The target is an HTH LytTR-type domain-containing protein from Abiotrophia.

Target sequence: MLERLDGRDFVQVSKSALLNINHLHTLEMGFSGNMVALMTHKIKLGVSRKYLPALKQALGMGGI

Starting minibinder: SAVDALVDDLIAAKSDDEVFVILFNFLRKNPPDSKKELLEIAAKARKELKKKGKGLSDKQIDKMVSDLKDMALKNPKKFFKNFNQ

Predicted complex (target, then binder):
């Protein structure tokens, strides 16, 4: 019934939110230096500074 | 040009988080057609950073350019127009 999801497509970006990398369009710096992810269908998703390193790593920056 | 804007943004960046956003958005807004084009963009960016980036060391410039290339090459489906070539 539940299909096993591939965890590599999802990154936790806040206490309560997972970000699907395949639906991430652009990023912007928010107020006070927090980050906002602009997703498909004009949905915005906040990225907490605590979780930003995981997003960087998923996008190729952490393994350099 | 798009590379000139990239360079200006990188010079003005105040943190590693800002550099990350600049590189990601550049690739999303200016997807290269091929690895060859990516390398040409990277070479042009390196040249302009050395020319304009008075406060940046060669090591900092090399890291920014390496990060641009690595981001695209590690996620080619996301950043190239015609991946699967």
């Amino acid at each position: 019934m539940l299909e096993r999801l591939d965890g590599r497509d999802f990154v936790q970006v806040s206490k309560s939110a997972l970000l699907n990398i395949n639906h991430l369009h652009t990023l912007e710096m928010g107020f006070s230096g927090n980050m906002v992810a602009l997703m498909t269908h004009k949905i915005k998703l906040g990225v907490s500074r605590k979780y930003l390193p995981a997003l960087k790593q998923a996008l190729g920056m952490g393994g350099i | 040009s798009a590379v000139d804007a990239l360079v200006d943004d990188l010079i003005a960046a105040k943190s590693d988080d800002e550099v990350f956003v600049i590189l990601f958005n550049f690739l999303r807004k200016n997807p290269p057609d091929s690895k060859k084009e990516l390398l040409e963009i990277a070479a042009k960016a390196r040249k302009e950073l050395k020319k304009k980036g008075k406060g940046l060391s060669d090591k900092q410039i090399d890291k920014m350019v390496s990060d641009l290339k690595d981001m695209a090459l590690k996620n080619p489906k996301k950043f190239f127009k015609n991946f699967n070539q």

Every structure and binding outcome here is a computed prediction, and nothing has been measured.

## Candidate 1: D17I and E18W

Predicted binding after D17I and E18W is far worse than that of the starting design, which remains our template, the best design so far. In the template, binder D17 on helix 2 forms a salt bridge with target K56 and rests against L52, while binder E18 touches target M29. The mutant has no reliable pose, so its contacts can't be read. Losing the salt bridge may contribute, but the two mutations can't be judged separately.

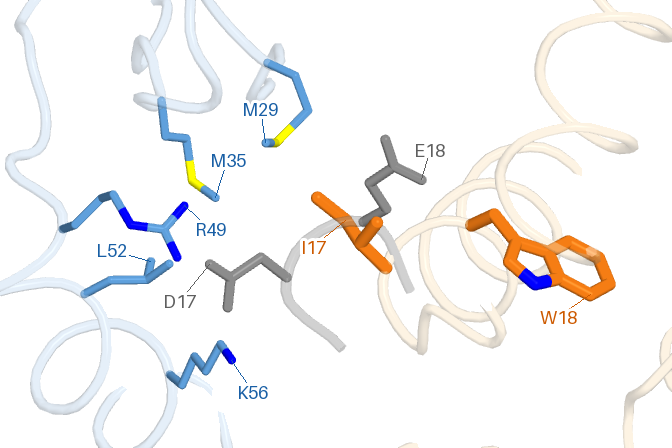
D17I and E18W laid onto the earlier pose, with old side chains in gray, new ones in orange, and target M29, M35, R49, L52 and K56 in blue. Each close-up shows one of several predicted models, with close polar atoms joined by dashes; a bond that most other predictions lack is treated as absent in the text.

## Candidate 2: K63L and D67S

K63L with D67S, compared with the template, comes out better in the prediction. On binder helix 4, K63 has no steady partner, whereas L63 reaches target I64. Binder position 67 shifts from target M61 to I64, and binder L23 picks up M61, although binder K74 leaves target G60. Removing two charges beside these greasy target residues plausibly helps. Both mutations go into the template.

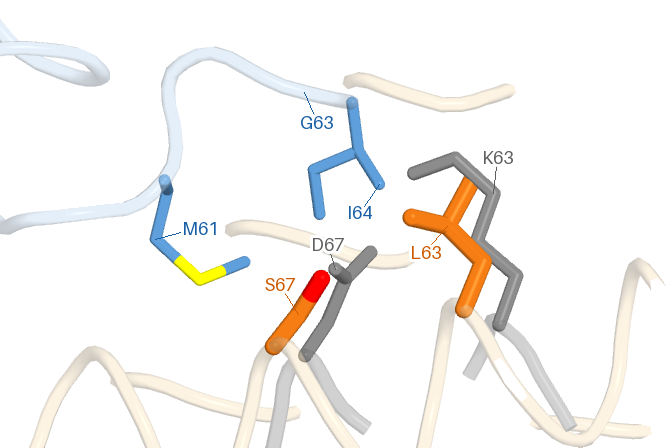
K63L and D67S beside target M61, G63 and I64.

## Candidate 3: N82K

Bottom line on N82K: predicted binding is essentially unaffected. Neither asparagine nor lysine makes a lasting target contact from this binder loop, so the added charge probably has little to act on. The template keeps N82.

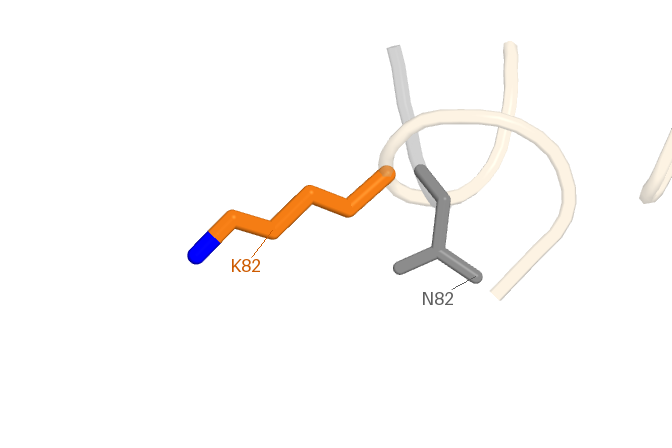
N82K, with no target residue close enough to draw.

## Candidate 4: K78N

My read on K78N is that there is probably no real difference in predicted affinity. Binder loop residue K78 hydrogen-bonds to the backbone of target I21 and L24, and asparagine bonds to target N22 instead. Meanwhile, binder R28 picks up the target's L24 backbone and binder K74 regains target G60. The new contacts may offset the lost ones. K78 stays.

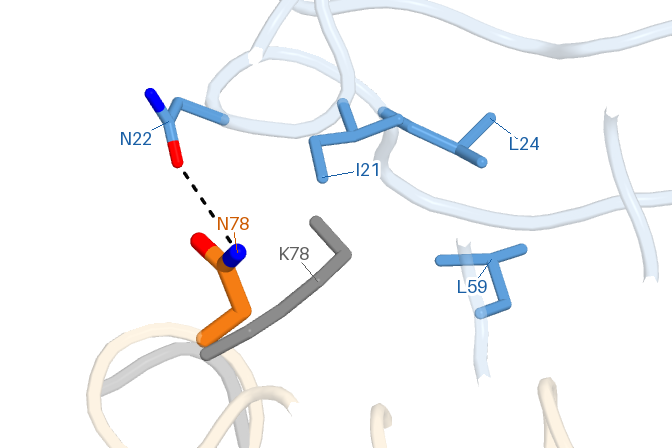
K78N with target I21, N22, L24 and L59.

## Candidate 5: L23T and R28K

Under L23T and R28K, the interface is expected to become neither stronger nor weaker. Both sit on binder helix 2. Threonine keeps leucine's contact with target M61, and lysine still lies against target H25 but lacks arginine's hydrogen bond to its backbone. That bond may be worth little, or packing changes elsewhere may compensate. Neither mutation is kept.

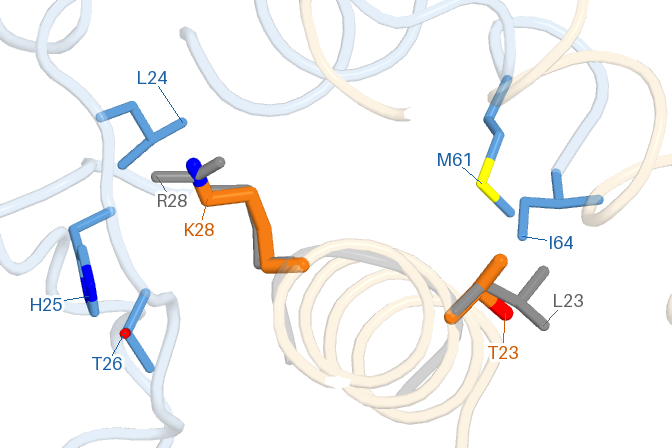
L23T and R28K near target L24, H25, T26, M61 and I64.

## Candidate 6: D16Y

Against the target, the D16Y form is predicted to perform on a par with the template. Aspartate and tyrosine both touch target I64 from binder helix 2, so the ring finds no new partner. Elsewhere, binder K74 gains a hydrogen bond to the backbone of target Q57 as binder N75 loses one to target L59. The template is unchanged.

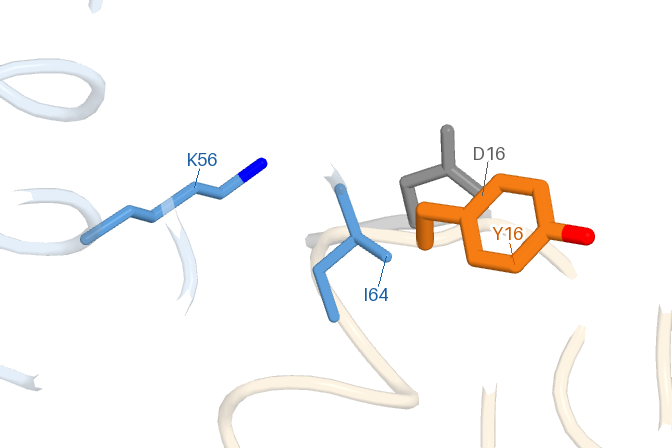
D16Y next to target K56 and I64.

## Candidate 7: R28I and D70N

Modelled binding after R28I and D70N is better than that of the template. Binder R28 leans on target H25 and bonds to its backbone, while I28 only grazes H25 and T26. On binder helix 4, position 70 skims target G60 both before and after.

These local contacts don't explain the gain. It may involve binder K74, which now bonds to the backbone of target Q57 and lies along A58 and G60, even as binder N75 gives up its bond to target L59. Both mutations are carried forward.

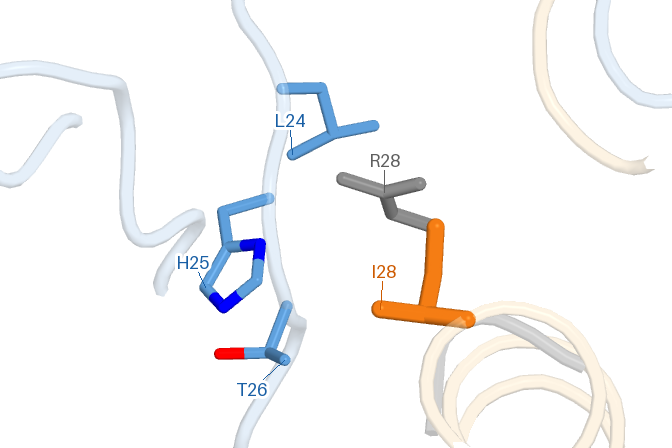
R28I beside target L24, H25 and T26.

## Candidate 8: I28V

Set against the new template, I28V comes out about equivalent in predicted binding. Valine settles against target H25, where isoleucine only brushes H25 and T26. The two are branched hydrophobic residues a single carbon apart, and this site seems to accept either. I28 stays.

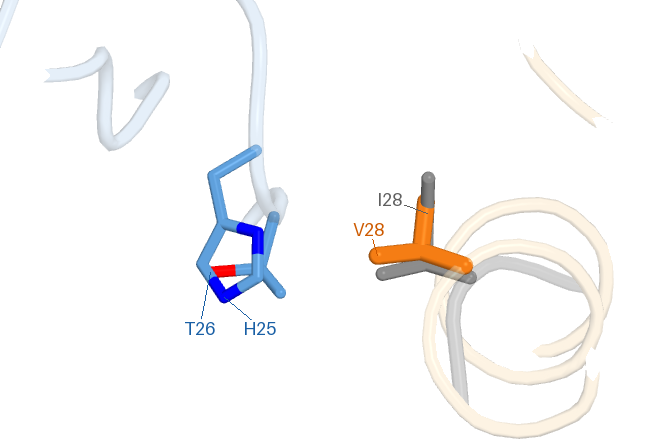
I28V with target H25 and T26.

## Candidate 9: S67V and K74Y

The bottom line on S67V with K74Y is poorer predicted binding. On binder helix 4, V67 keeps serine's current contact with target M61 and adds I64. Binder Y74 covers target A58, L59 and G60 but lacks lysine's hydrogen bond to the Q57 backbone. Over on helix 2, binder F20 loses target L52 and L55, and binder L23 loses target M61. The missing bond could be the cost, or the added bulk could unseat the neighboring helix. Both mutations are dropped.

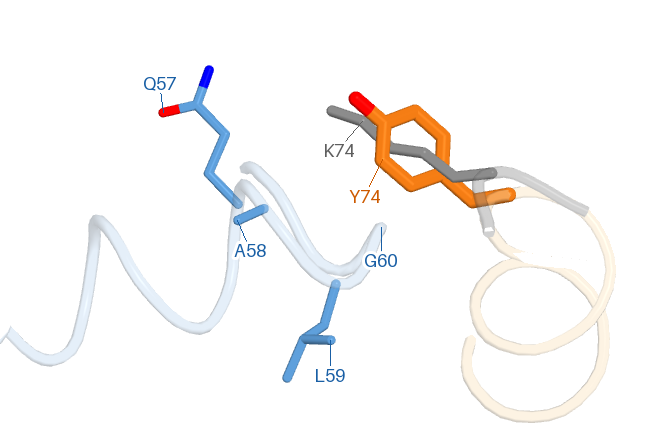
K74Y alongside target Q57, A58, L59 and G60.

## Candidate 10: D16F and N75L

Here's my read on D16F with N75L: probably a large loss in predicted affinity. Binder position 16 touches target I64 either way. In this template, binder loop residue N75 hydrogen-bonds to the backbone of target A58. A leucine side chain can't do that, and it hardly reaches target L59. Binder K78 also loses its bonds to target I21 and L24, and binder K74 leaves target A58. Since tyrosine was tolerated at 16, I suspect N75L loosens the loop, though it isn't tested alone. The template stands.

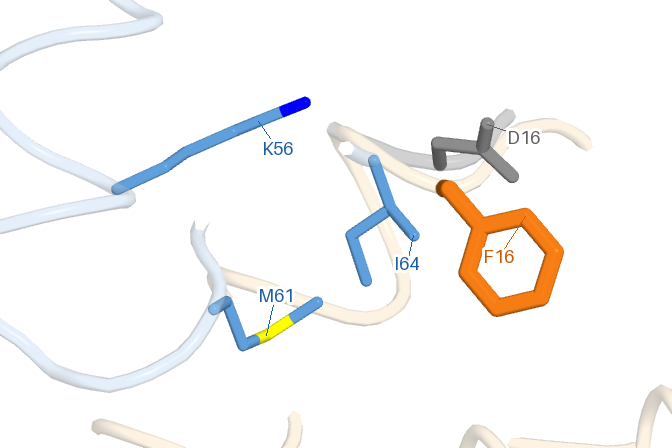
D16F near target K56, M61 and I64.

## Candidate 11: D16M and N25M

Under D16M and N25M, the modelled interface becomes weaker. Binder M16 keeps the contact with target I64. Further along helix 2, binder N25 rests on target T26 and hydrogen-bonds to the L27 backbone, whereas methionine makes only glancing contact with them. Binder F20 also slips off target L55, and binder F24 off target H25. A short amide probably suits this exposed backbone better than a longer, nonpolar chain. Neither mutation is kept.

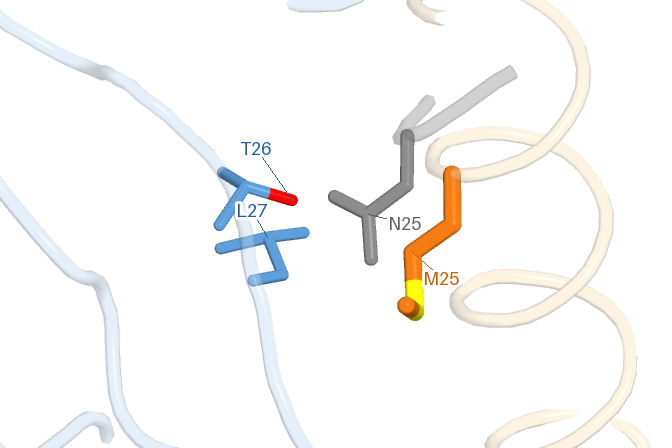
N25M beside target T26 and L27.

## Candidate 12: D16A and F20L

The form carrying D16A and F20L is predicted to perform worse against the target than the template does. Binder A16 still touches target I64. The larger change is at binder F20, whose ring nestles among target L27, M35, L52, L55, K56, L59 and M61. Leucine retains only M35, K56 and M61. The likely explanation is an underfilled hydrophobic pocket, although the pairing leaves some doubt. The template stays as it is.

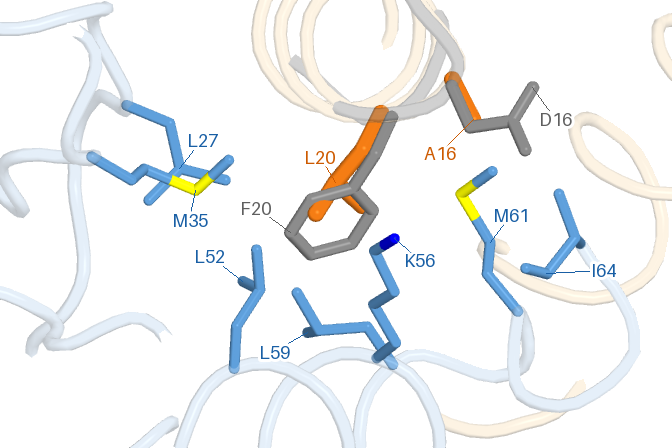
F20L and D16A among target L27, M35, L52, K56, L59, M61 and I64.

## Candidate 13: L63I and N75I

Computed binding after L63I and N75I is far worse than that of the template. Binder I63 meets target I64, as leucine does. Binder I75, however, forfeits asparagine's hydrogen bond to the backbone of target A58 and scarcely touches L59, and binder K74 again comes away from A58. Both candidates with a hydrophobic residue at 75 fare very poorly, which points to that bond without isolating it. The pair is discarded.

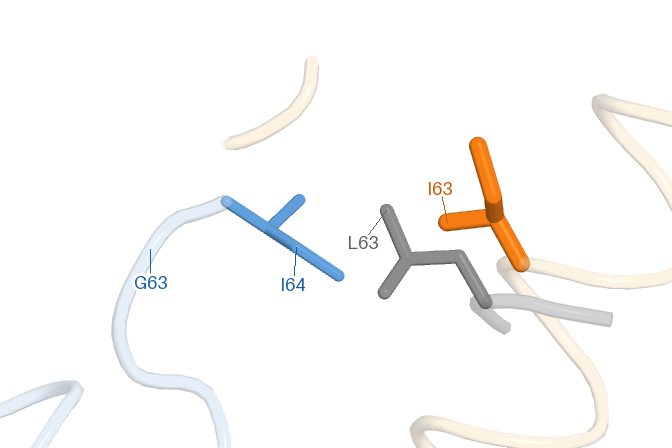
L63I next to target G63 and I64.

## Candidate 14: L63Y

L63Y versus the template is roughly a tie in predicted binding. The tyrosine lies against target M61 in place of I64. Binder F79 gains target L59, while binder D16, L23 and N25 each lose some packing. Position 63 seems able to use either hydrophobic partner at this end of the target. The template keeps leucine.

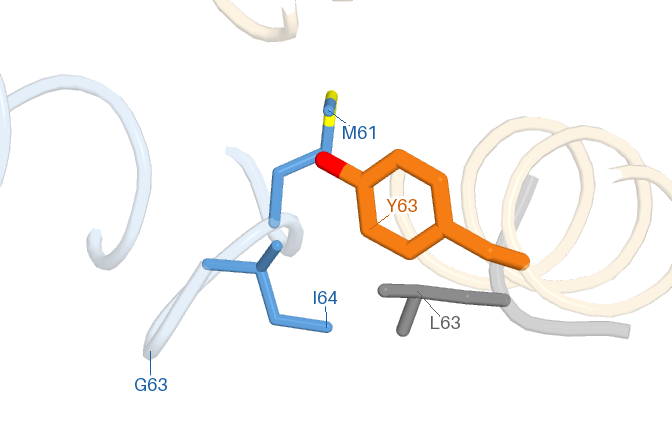
L63Y with target M61, G63 and I64.

## Candidate 15: F24T

Bottom line on F24T: improved predicted binding. From helix 2, binder F24 spreads across target L24, H25, T26, L27 and L59, while threonine touches only L27. Other binder residues gain contacts: V19 with target M61, I28 with target L24, and M71 with target L59. Binder L23 and K74 lose their packing on target M61 and A58, respectively.

Perhaps the large ring props the surfaces apart, and a smaller residue lets its neighbors settle in. A side chain that touches a lot is not necessarily the best fit. F24T joins the template.

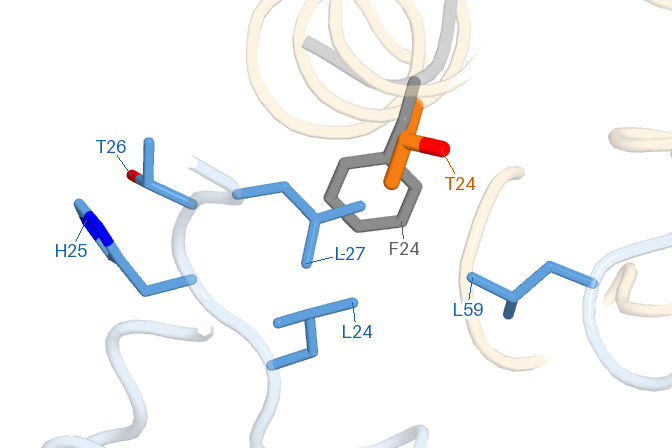
F24T facing target L24, H25, T26, L27 and L59.

## Candidate 16: T24S and K78I

I read T24S with K78I as a probable loss in predicted affinity. Without threonine's methyl group, binder S24 only skims target L27, along with L24 and L59. Binder I78 still touches target I21 but cannot make lysine's hydrogen bonds to the backbone of I21 and L24. Either change could be responsible, and a new salt bridge from binder K77 to target D9 apparently doesn't cover the cost. Neither is carried forward.

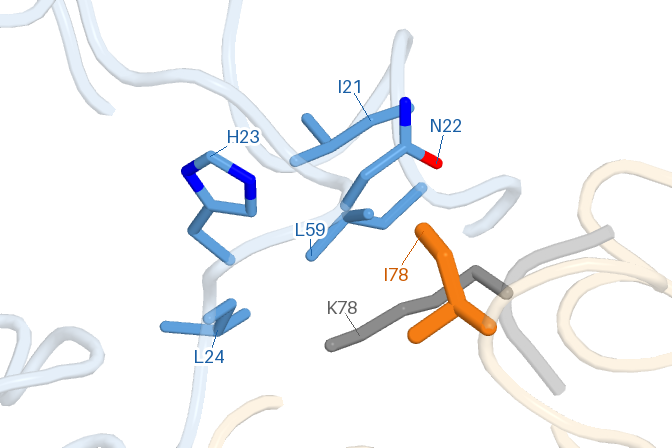
K78I near target I21, N22, H23, L24 and L59.

## Candidate 17: D17A and K78A

Under D17A and K78A, the interface is expected to weaken. Binder A17 keeps a contact with target M29 but loses the salt bridge to K56. Binder A78 stays against target I21 but loses the backbone bonds to I21 and L24. Both alanines still touch the target, which suggests that the charged tip matters on at least one of the original side chains. The template is retained.

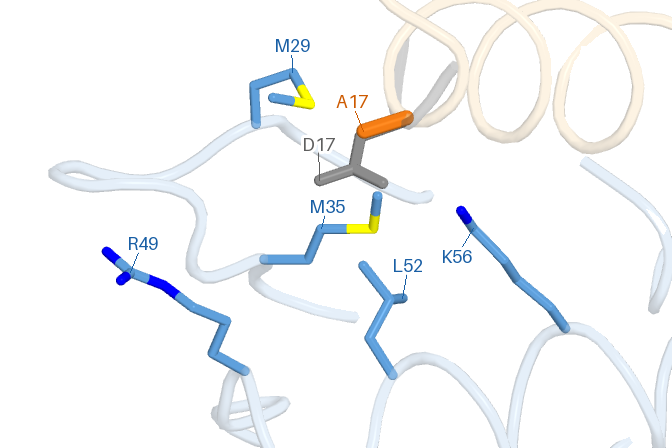
D17A with target M29, M35, R49, L52 and K56.

## The resulting design

The best design overall is candidate 15, which carries F24T, R28I, K63L, D67S and D70N and is predicted to bind far better than the start.

Final sequence: SAVDALVDDLIAAKSDDEVFVILTNFLIKNPPDSKKELLEIAAKARKELKKKGKGLSDKQIDLMVSSLKNMALKNPKKFFKNFNQ

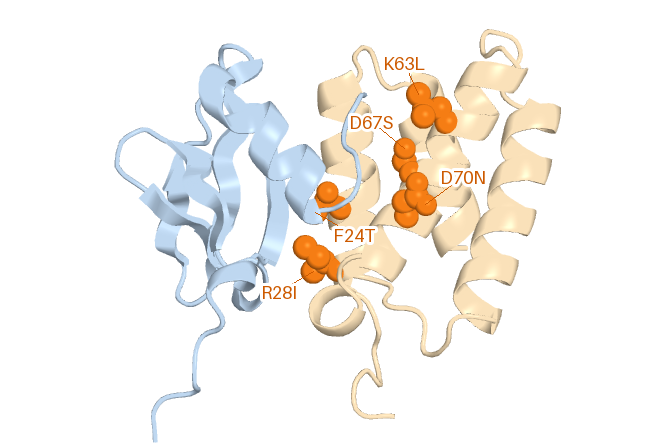
The whole final complex, with the target in pale blue, the binder in pale orange and the side chains that differ from the start as orange spheres.

## What this target wants

The predictions favor a hydrophobic center on binder helix 2. Phenylalanine at 20 fills the target's leucine- and methionine-rich pocket, with binder V21 alongside on target L27, M29 and M35. Binder position 24 does better with compact threonine than with phenylalanine, and 28 accepts isoleucine or valine. On helix 4, binder M71 covers target L59 to M61, and the favored pairing near target M61 and I64 is leucine or tyrosine at binder 63 with serine at 67.

Around that center, the predictions favor polar side chains, mostly ones that grip the target's backbone: binder N25 to target L27, binder K74 to target Q57, binder N75 to target A58, and binder K78 to target I21 and L24. Asparagine, which can still hydrogen-bond, also serves at 78 on an earlier template. Binder D17 adds an acid opposite target K56.

The main thing to avoid is trading these polar residues for hydrophobic ones. Every candidate that does so is predicted to bind worse, with the largest drops for the pairs that replace N75 and for D17I with E18W, though each such trade comes with a second mutation. Shrinking F20 also looks costly, while an aromatic ring at binder 16 or a positive charge at 82 brings no predicted gain.